Changes to a minibinder against a cupin domain protein

The target was a cupin domain protein from Gammaproteobacteria.

Target sequence: MKRGLSALGLCITCSLGFYAQASEEPAQQVYRGADQKHFQGPSDLFTGEVNVEMLFPENDVAHYSAAYVTFAAGARTAWHQHPAGQHMIVTSGVALTGTRDGKVIRFAKGDSVWCPPGIDHWHGATPEAPMTHLVVTAAKQGPNVVWKEKVTDQQYLSQP

Starting binder sequence: MKYLYQLERDGFTFILYENDDGTYIVHAYDKDDNMEEVPVTVNPEKDRYSIIFKGKQYVFFQFA

This is the structural model for those sequences.
Amino acid sequence: MKRGLSALGLCITCSLGFYAQASEEPAQQVYRGADQKHFQGPSDLFTGEVNVEMLFPENDVAHYSAAYVTFAAGARTAWHQHPAGQHMIVTSGVALTGTRDGKVIRFAKGDSVWCPPGIDHWHGATPEAPMTHLVVTAAKQGPNVVWKEKVTDQQYLSQP
Amino acid sequence: MKYLYQLERDGFTFILYENDDGTYIVHAYDKDDNMEEVPVTVNPEKDRYSIIFKGKQYVFFQFA
């Protein structure tokens, strides 16, 4: 009987490590800053002016994406969760991130915050100055974001 | 069907799905888990999705 399958042979290529079979050429990919899309944060989900610059998408091997998000002074997200978590890294200004218990973390350029799955939170700039942070958002089966109600001025301004 | 985004507002849970043919649908759940399908409008850039449900607009967005 002719052996028409080579599935076992594919498992034996362990000396090259394990990588998903790409549907494209196996080459490095560059995402040029000048070519990246910008999106305005919709007023239904953000307070104040927010701009998003996409940095890189997820792929079949690296299950996370990244974007720069710039908040004008006083601007912030609605309440939300990331079911697979999110890292936030400040690149300019001072960021605020708050949770339902009323705690607010202030973090500045070079600092980062990990928000684990299941945590309702918001993030934004201070009332006085704009902020940019890089967000790295993991993906898995299911939604990568669960949006909730907008953060009120009272909730935002109650920070220490 | 691919589960894309979720929005919780006004006592409803909205779940945005992408169908295998590339079209979109929202499932709207009330507090008793009664479900209604709602048509979706997507912008050309595919970064935001909107529905009209009971006379009100709701928006989903990829980036937070």
């Amino acid at each position: 009987m002719k052996r028409g399958l080579s599935a076992l042979g594919l498992c034996i290529t362990c000396s090259l490590g394990f990588y998903a079979q790409a549907s494209e050429e196996p080459a490095q990919q560059v995402y040029r800053g000048a070519d990246q899309k910008h999106f305005q944060g919709p007023s239904d989900l953000f307070t104040g002016e927010v701009n998003v610059e996409m940095l890189f998408p997820e792929n079949d091997v690296a299950h996370y994406s990244a974007a720069y998000v710039t908040f004008a002074a006083g601007a912030r997200t609605a309440w939300h969760q990331h079911p697979a978590g999110q890292h936030m890294i400040v690149t300019s200004g001072v960021a605020l991130t708050g949770t339902r218990d009323g705690k607010v973390i202030r973090f500045a350029k070079g600092d980062s915050v990990w928000c684990p799955p299941g945590i309702d939170h918001w993030h934004g700039a201070t009332p006085e100055a704009p902020m940019t942070h890089l967000v790295v958002t993991a993906a898995k089966q299911g939604p990568n974001v669960v949006w909730k109600e907008k953060v009120t001025d009272q909730q935002y301004l109650s920070q220490p | 069907m691919k589960y894309l985004y979720q929005l919780e507002r006004d006592g409803f849970t909205f779940i945005l799905y992408e169908n295998d043919d590339g079209t979109y649908i929202v499932h709207a759940y009330d507090k008793d888990d009664n479900m209604e399908e709602v048509p979706v409008t997507v912008n050309p850039e595919k970064d935001r999705y909107s529905i009209i449900f009971k006379g009100k607009q709701y928006v989903f967005f990829q980036f937070a």

Every complex described here was modelled, and every binding outcome was predicted from those models rather than measured.

The first candidate changed Y to E at position 3 and Q to I at position 6, both on the binder's first strand. Predicted binding improved. E3 kept the tyrosine's contact with target P143 but not with G142. I6 still lay against target V146, now reached P143, and added a backbone hydrogen bond with V145 beside the one with W147. That longer strand-like pairing may have helped, though the credit could not be divided. This became the current lead.

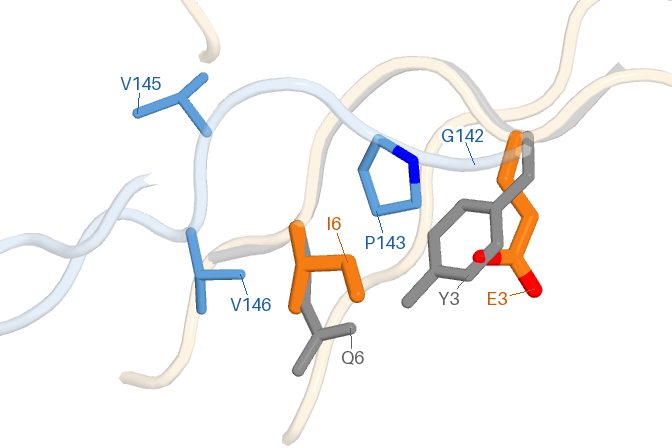
Y to E at position 3 and Q to I at position 6, with old side chains gray, new ones orange, and target G142, P143, V145 and V146 blue. Throughout, dashed lines are the polar contacts of just the one model drawn; the text counts only contacts that most of the models share.

Next came Q to H at position 57, on the seventh strand, and Q to N at position 62, in the loop after it. Affinity was estimated to be far lower than the current lead's. Position 57 grazed target D44 either way, while the shorter N62 lost a faint contact with target N144 and V145. Binder I6 also lost its bond with target V145, and binder F63 left target A67. These small shifts hardly explained so large a drop.

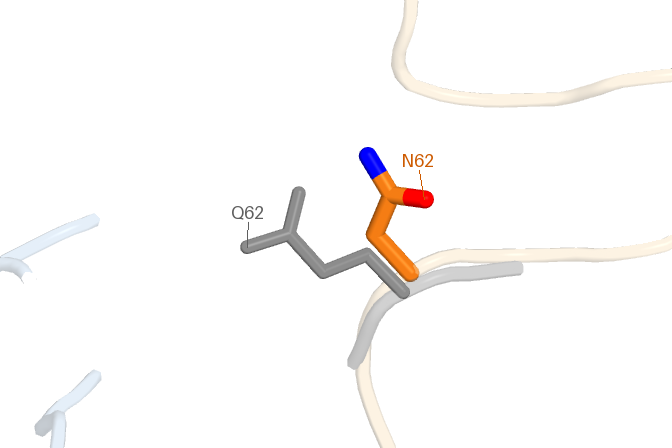
Q to N at position 62, with no target residue near enough to draw.

As for E to L at position 3 with D to W at position 47, on the sixth strand, the candidate was predicted to bind much like the current lead, which stayed. L3 still met target P143, and W47 still met target F39. Binder Q57 gained a hydrogen bond to target D44, perhaps offsetting contacts lost by binder Y5, I6 and R48.

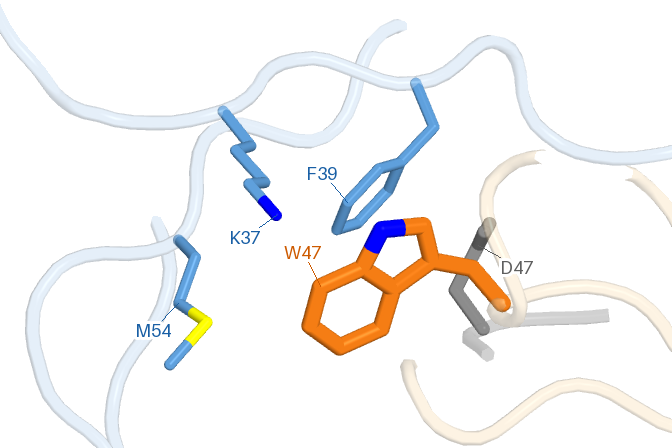
D to W at position 47, with target K37, F39 and M54.

The thing to know about L to F at position 7 with F to I at position 61 is that the pair greatly weakened the predicted interaction. Binder L7 had rested on target W147, while F61 reached from its loop in among target F39, G41, P42, F46, V52 and W147. The candidate could not be placed reliably on the target, so there were no new contacts to read, and neither change could be blamed alone.

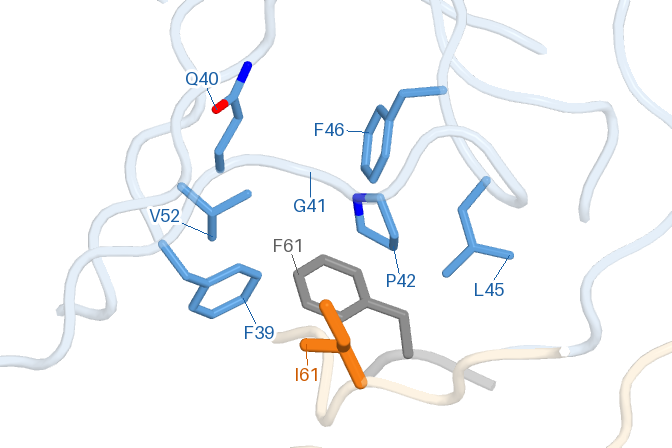
F to I at position 61, with target F39, G41, P42, F46 and V52 among its neighbours.

After E to Y at position 3 on its own, predicted binding fell. The restored tyrosine touched target P143 as glutamate had, but the backbone bond between binder I6 and target V145 disappeared. This suggested that tyrosine here disturbed the neighbouring pairing, and that removing it had contributed to the first candidate's gain.

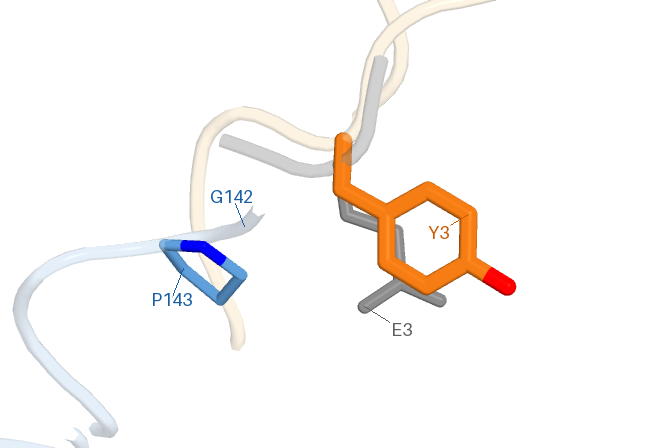
E to Y at position 3, with target G142 and P143.

With F to L at position 61 alone, estimated affinity was far below the current lead's. Leucine kept target F39, P42 and F46 and picked up L45, but lost G41, V52 and W147, including the backbone hydrogen bond to W147. Binder Y5, I6 and D47 lost contacts too. Being hydrophobic was apparently not enough: a broad, flat ring probably fitted better among the target's aromatic rings and proline.

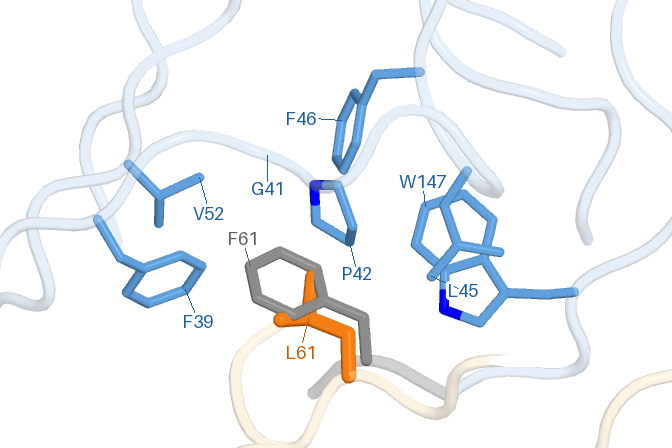
F to L at position 61, with target F39, G41, P42, L45, F46, V52 and W147.

Turning to Q to N at position 57 with F to T at position 61, the binder was expected to hold the target more loosely. Position 57 still only skimmed target D44. The small threonine touched target P42, L45 and W147, giving up F39, G41, F46 and V52. It did retain the backbone bond to W147, which may be why this candidate suffered less than the leucine one.

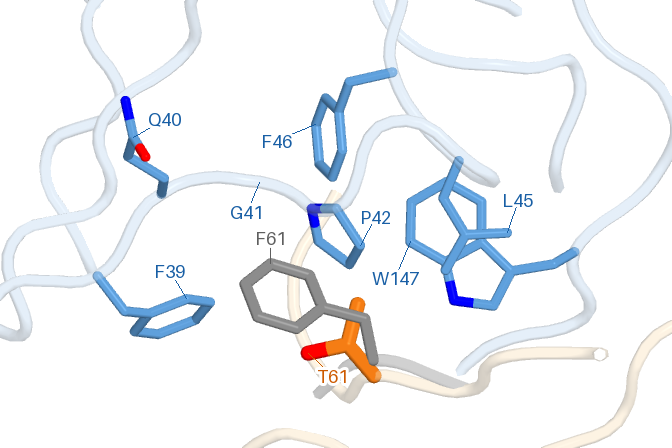
F to T at position 61, with target residues including F39, P42, L45, F46 and W147.

Changing I to Y at position 6 and F to Y at position 63, in the binder's end loop, weakened the modelled interaction. Y6 stayed on target P143 and V146 but lost the backbone bond with V145, and binder E3 slipped off P143. Y63 kept target F39, V52 and M54 but not A67. Either the shortened pairing or a hydroxyl on that hydrophobic patch could have been responsible.

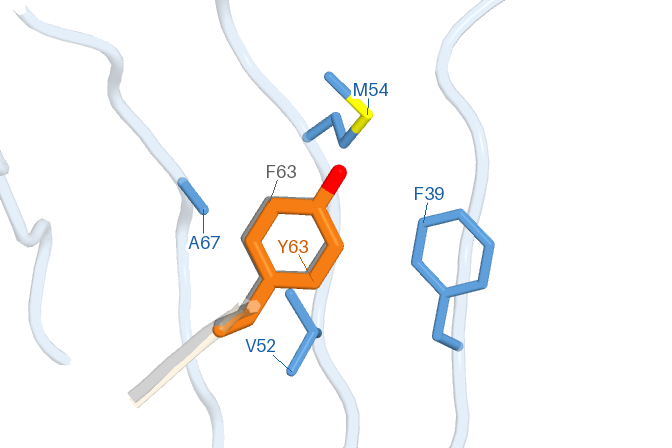
F to Y at position 63, with target F39, V52, M54 and A67.

Following E to Y at position 8, on the first strand, and R to F at position 48, on the sixth, computed binding was reduced. Y8 preserved the packing on target V146 and K148 and the backbone bond with W147, but being neutral it lost the salt bridge to K148. F48 stayed on target P42 without arginine's hydrogen bond to the Q40 backbone. Whether lost bonds or added bulk mattered was unresolved.

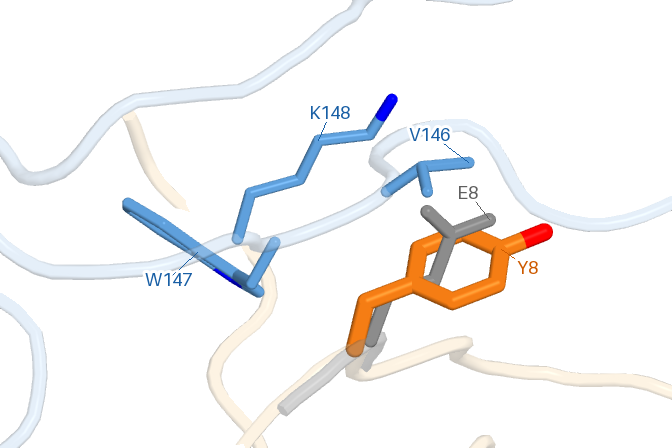
E to Y at position 8, with target V146, W147 and K148.

The candidate with only R to T at position 48 had a higher estimated affinity than the current lead and replaced it. Threonine also gave up the bond to target Q40 while staying on P42, so that bond was evidently dispensable. Binder R9 gained packing on target K148. A compact, beta-branched residue may have suited this strand better than a long arginine or a bulky phenylalanine.

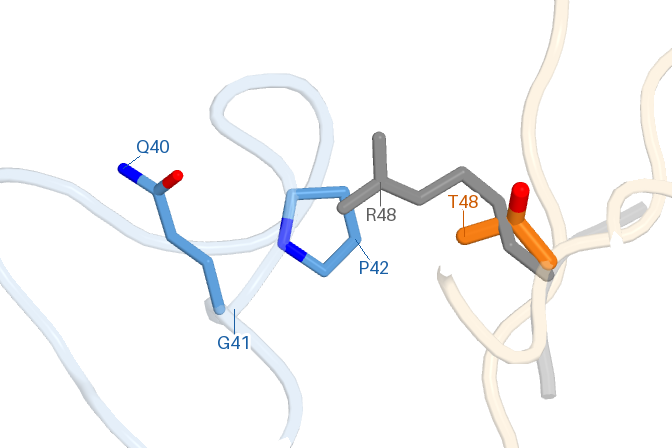
R to T at position 48, with target Q40, G41 and P42.

As for Y to I at position 5 with D to G at position 47, the binder was predicted to grip more tightly, and both changes joined the current lead. On the first strand, I5 kept tyrosine's contact with target V145, while G47, with no side chain, nearly let go of target F39. Binder Q62 now packed against target N144 and hydrogen-bonded to it, possibly outweighing packing lost by binder R9 and F63. Neither change was tested alone.

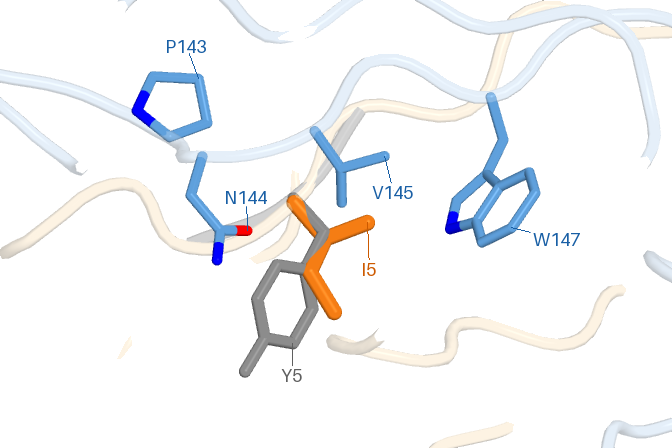
Y to I at position 5, with target P143, N144, V145 and W147.

Changing E to Q at position 3 left the predicted interaction essentially alone, so the current lead kept glutamate. Glutamine, similar in shape but neutral, sat against target P143 in the same way. The negative charge therefore seemed unnecessary.

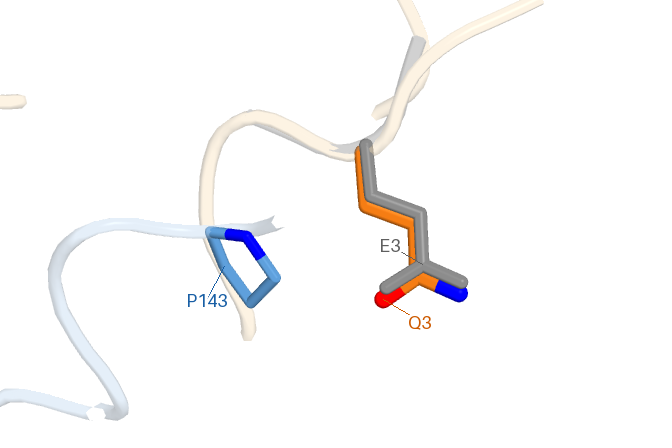
E to Q at position 3, with target P143.

After E to R at position 3 and L to M at position 7, predicted binding was about unchanged, and neither was kept. R3 met target P143 despite the reversed charge, and methionine replaced leucine as a hydrophobic partner for target W147. Binder R9 shifted its packing from target E149 to K148.

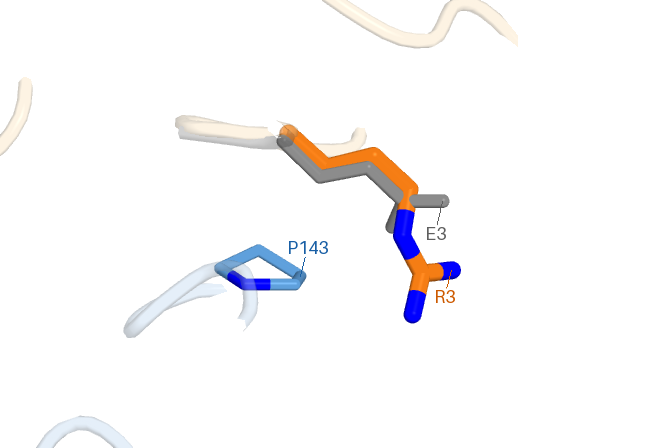
E to R at position 3, with target P143.

With the loop changes K to M at position 46 and Q to H at position 62, estimated affinity was close to that of the current lead, which stayed. Position 46 only brushed target F39 and Q40 before and after. H62 lost glutamine's hydrogen bond and close packing with target N144, which cast doubt on that contact as the source of the earlier gain.

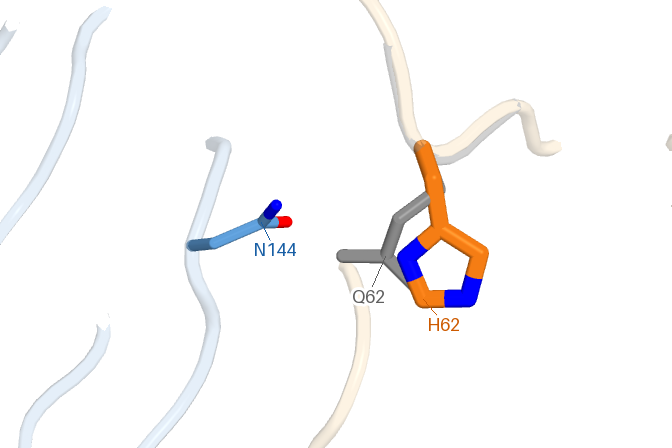
Q to H at position 62, with target N144.

For F to L at position 60, on the seventh strand, with Q to M at position 62, binding was expected to match the current lead's, and neither was adopted. Both side chains at position 60 scarcely reached target L45. M62 lay against target N144 without a hydrogen bond, again suggesting that the bond was optional.

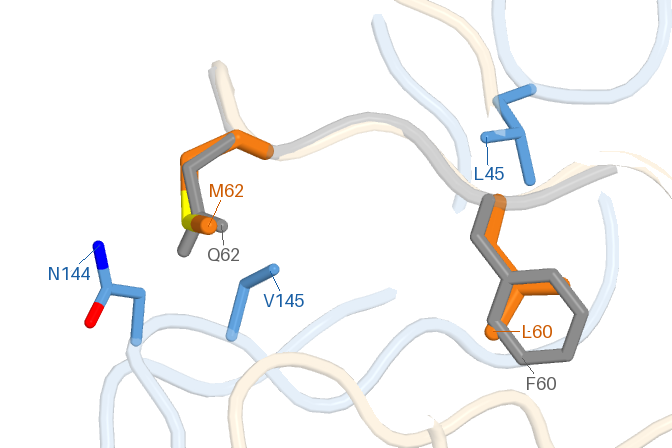
F to L at position 60 and Q to M at position 62, with target L45, N144 and V145.

The thing to know about I to Q at position 6 with Q to M at position 62 is that the modelled interaction hardly moved, so the current lead stood. M62 again only packed against target N144, and binder E8 lost contact with target V146. Q6 retained target P143 and V146 and the backbone bonds with V145 and W147, so in this setting the pairing did not require isoleucine.

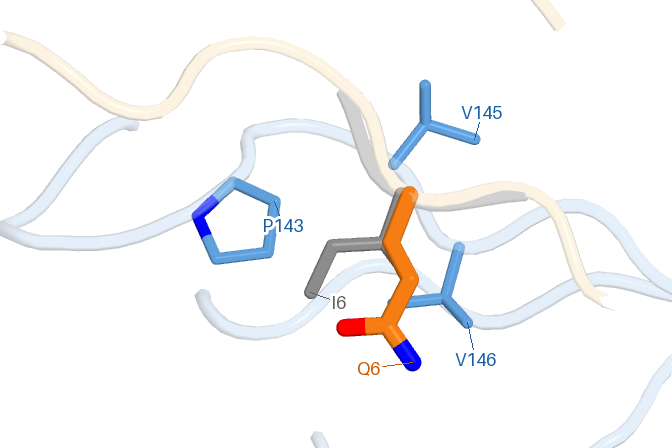
I to Q at position 6, with target P143, V145 and V146.

After L to M at position 7 and E to M at position 8, computed binding stayed about level, and neither was carried forward. M7 rested on target W147 as leucine had. M8 lost the salt bridge but packed along target K148, keeping V146 and the backbone bond with W147. A flexible nonpolar chain beside the lysine's hydrocarbon stem may have made up for the charge pair.

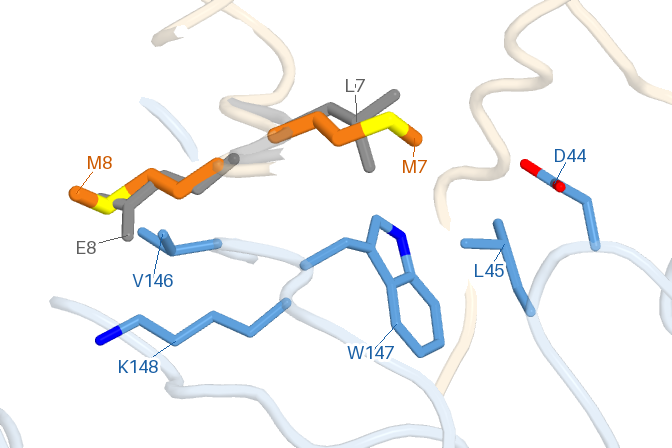
L to M at position 7 and E to M at position 8, with target D44, L45, V146, W147 and K148.

The best design overall carried Y to E at position 3, Y to I at position 5, Q to I at position 6, D to G at position 47 and R to T at position 48. It was predicted to bind far better than the start, and its interface was modelled with confidence.

Its sequence: MKELIILERDGFTFILYENDDGTYIVHAYDKDDNMEEVPVTVNPEKGTYSIIFKGKQYVFFQFA

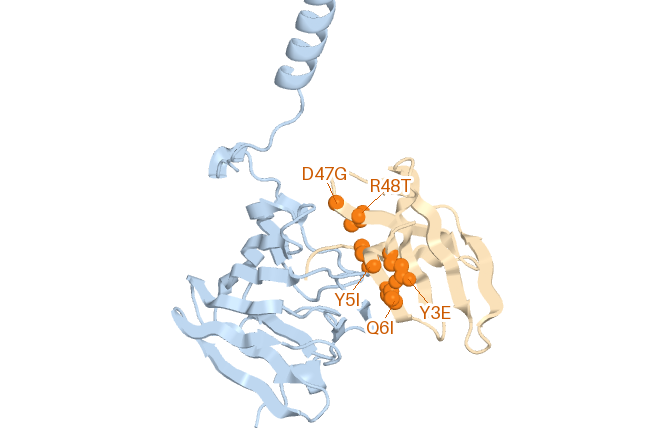
The whole final complex, with the target pale blue, the binder pale orange, and side chains that differ from the start as orange spheres.

What, then, did this target want? The predictions favored a first strand that paired with the target's backbone, through binder L4 with target N144, I6 with V145 and W147, and E8 with W147. Its side chains had some freedom: glutamate, glutamine, arginine or leucine at position 3, isoleucine or glutamine at 6, leucine or methionine at 7, and glutamate or methionine at 8, though many were tried only alongside another change. Binder R9 added hydrogen bonds to the backbone of target D44 and K148.

The predictions also favored phenylalanine at binder position 61, against target F39, P42, F46 and V52, and less certainly at 63, against target F39, V52 and M54. They preferred a compact threonine at 48, and isoleucine at 5 together with glycine at 47. They argued against tyrosine at 3 and strongly against losing the ring at 61. On the evidence of paired changes only, they also discouraged aromatic residues at 6, 7, 8 and 48, tyrosine at 63, and histidine at 57 combined with asparagine at 62.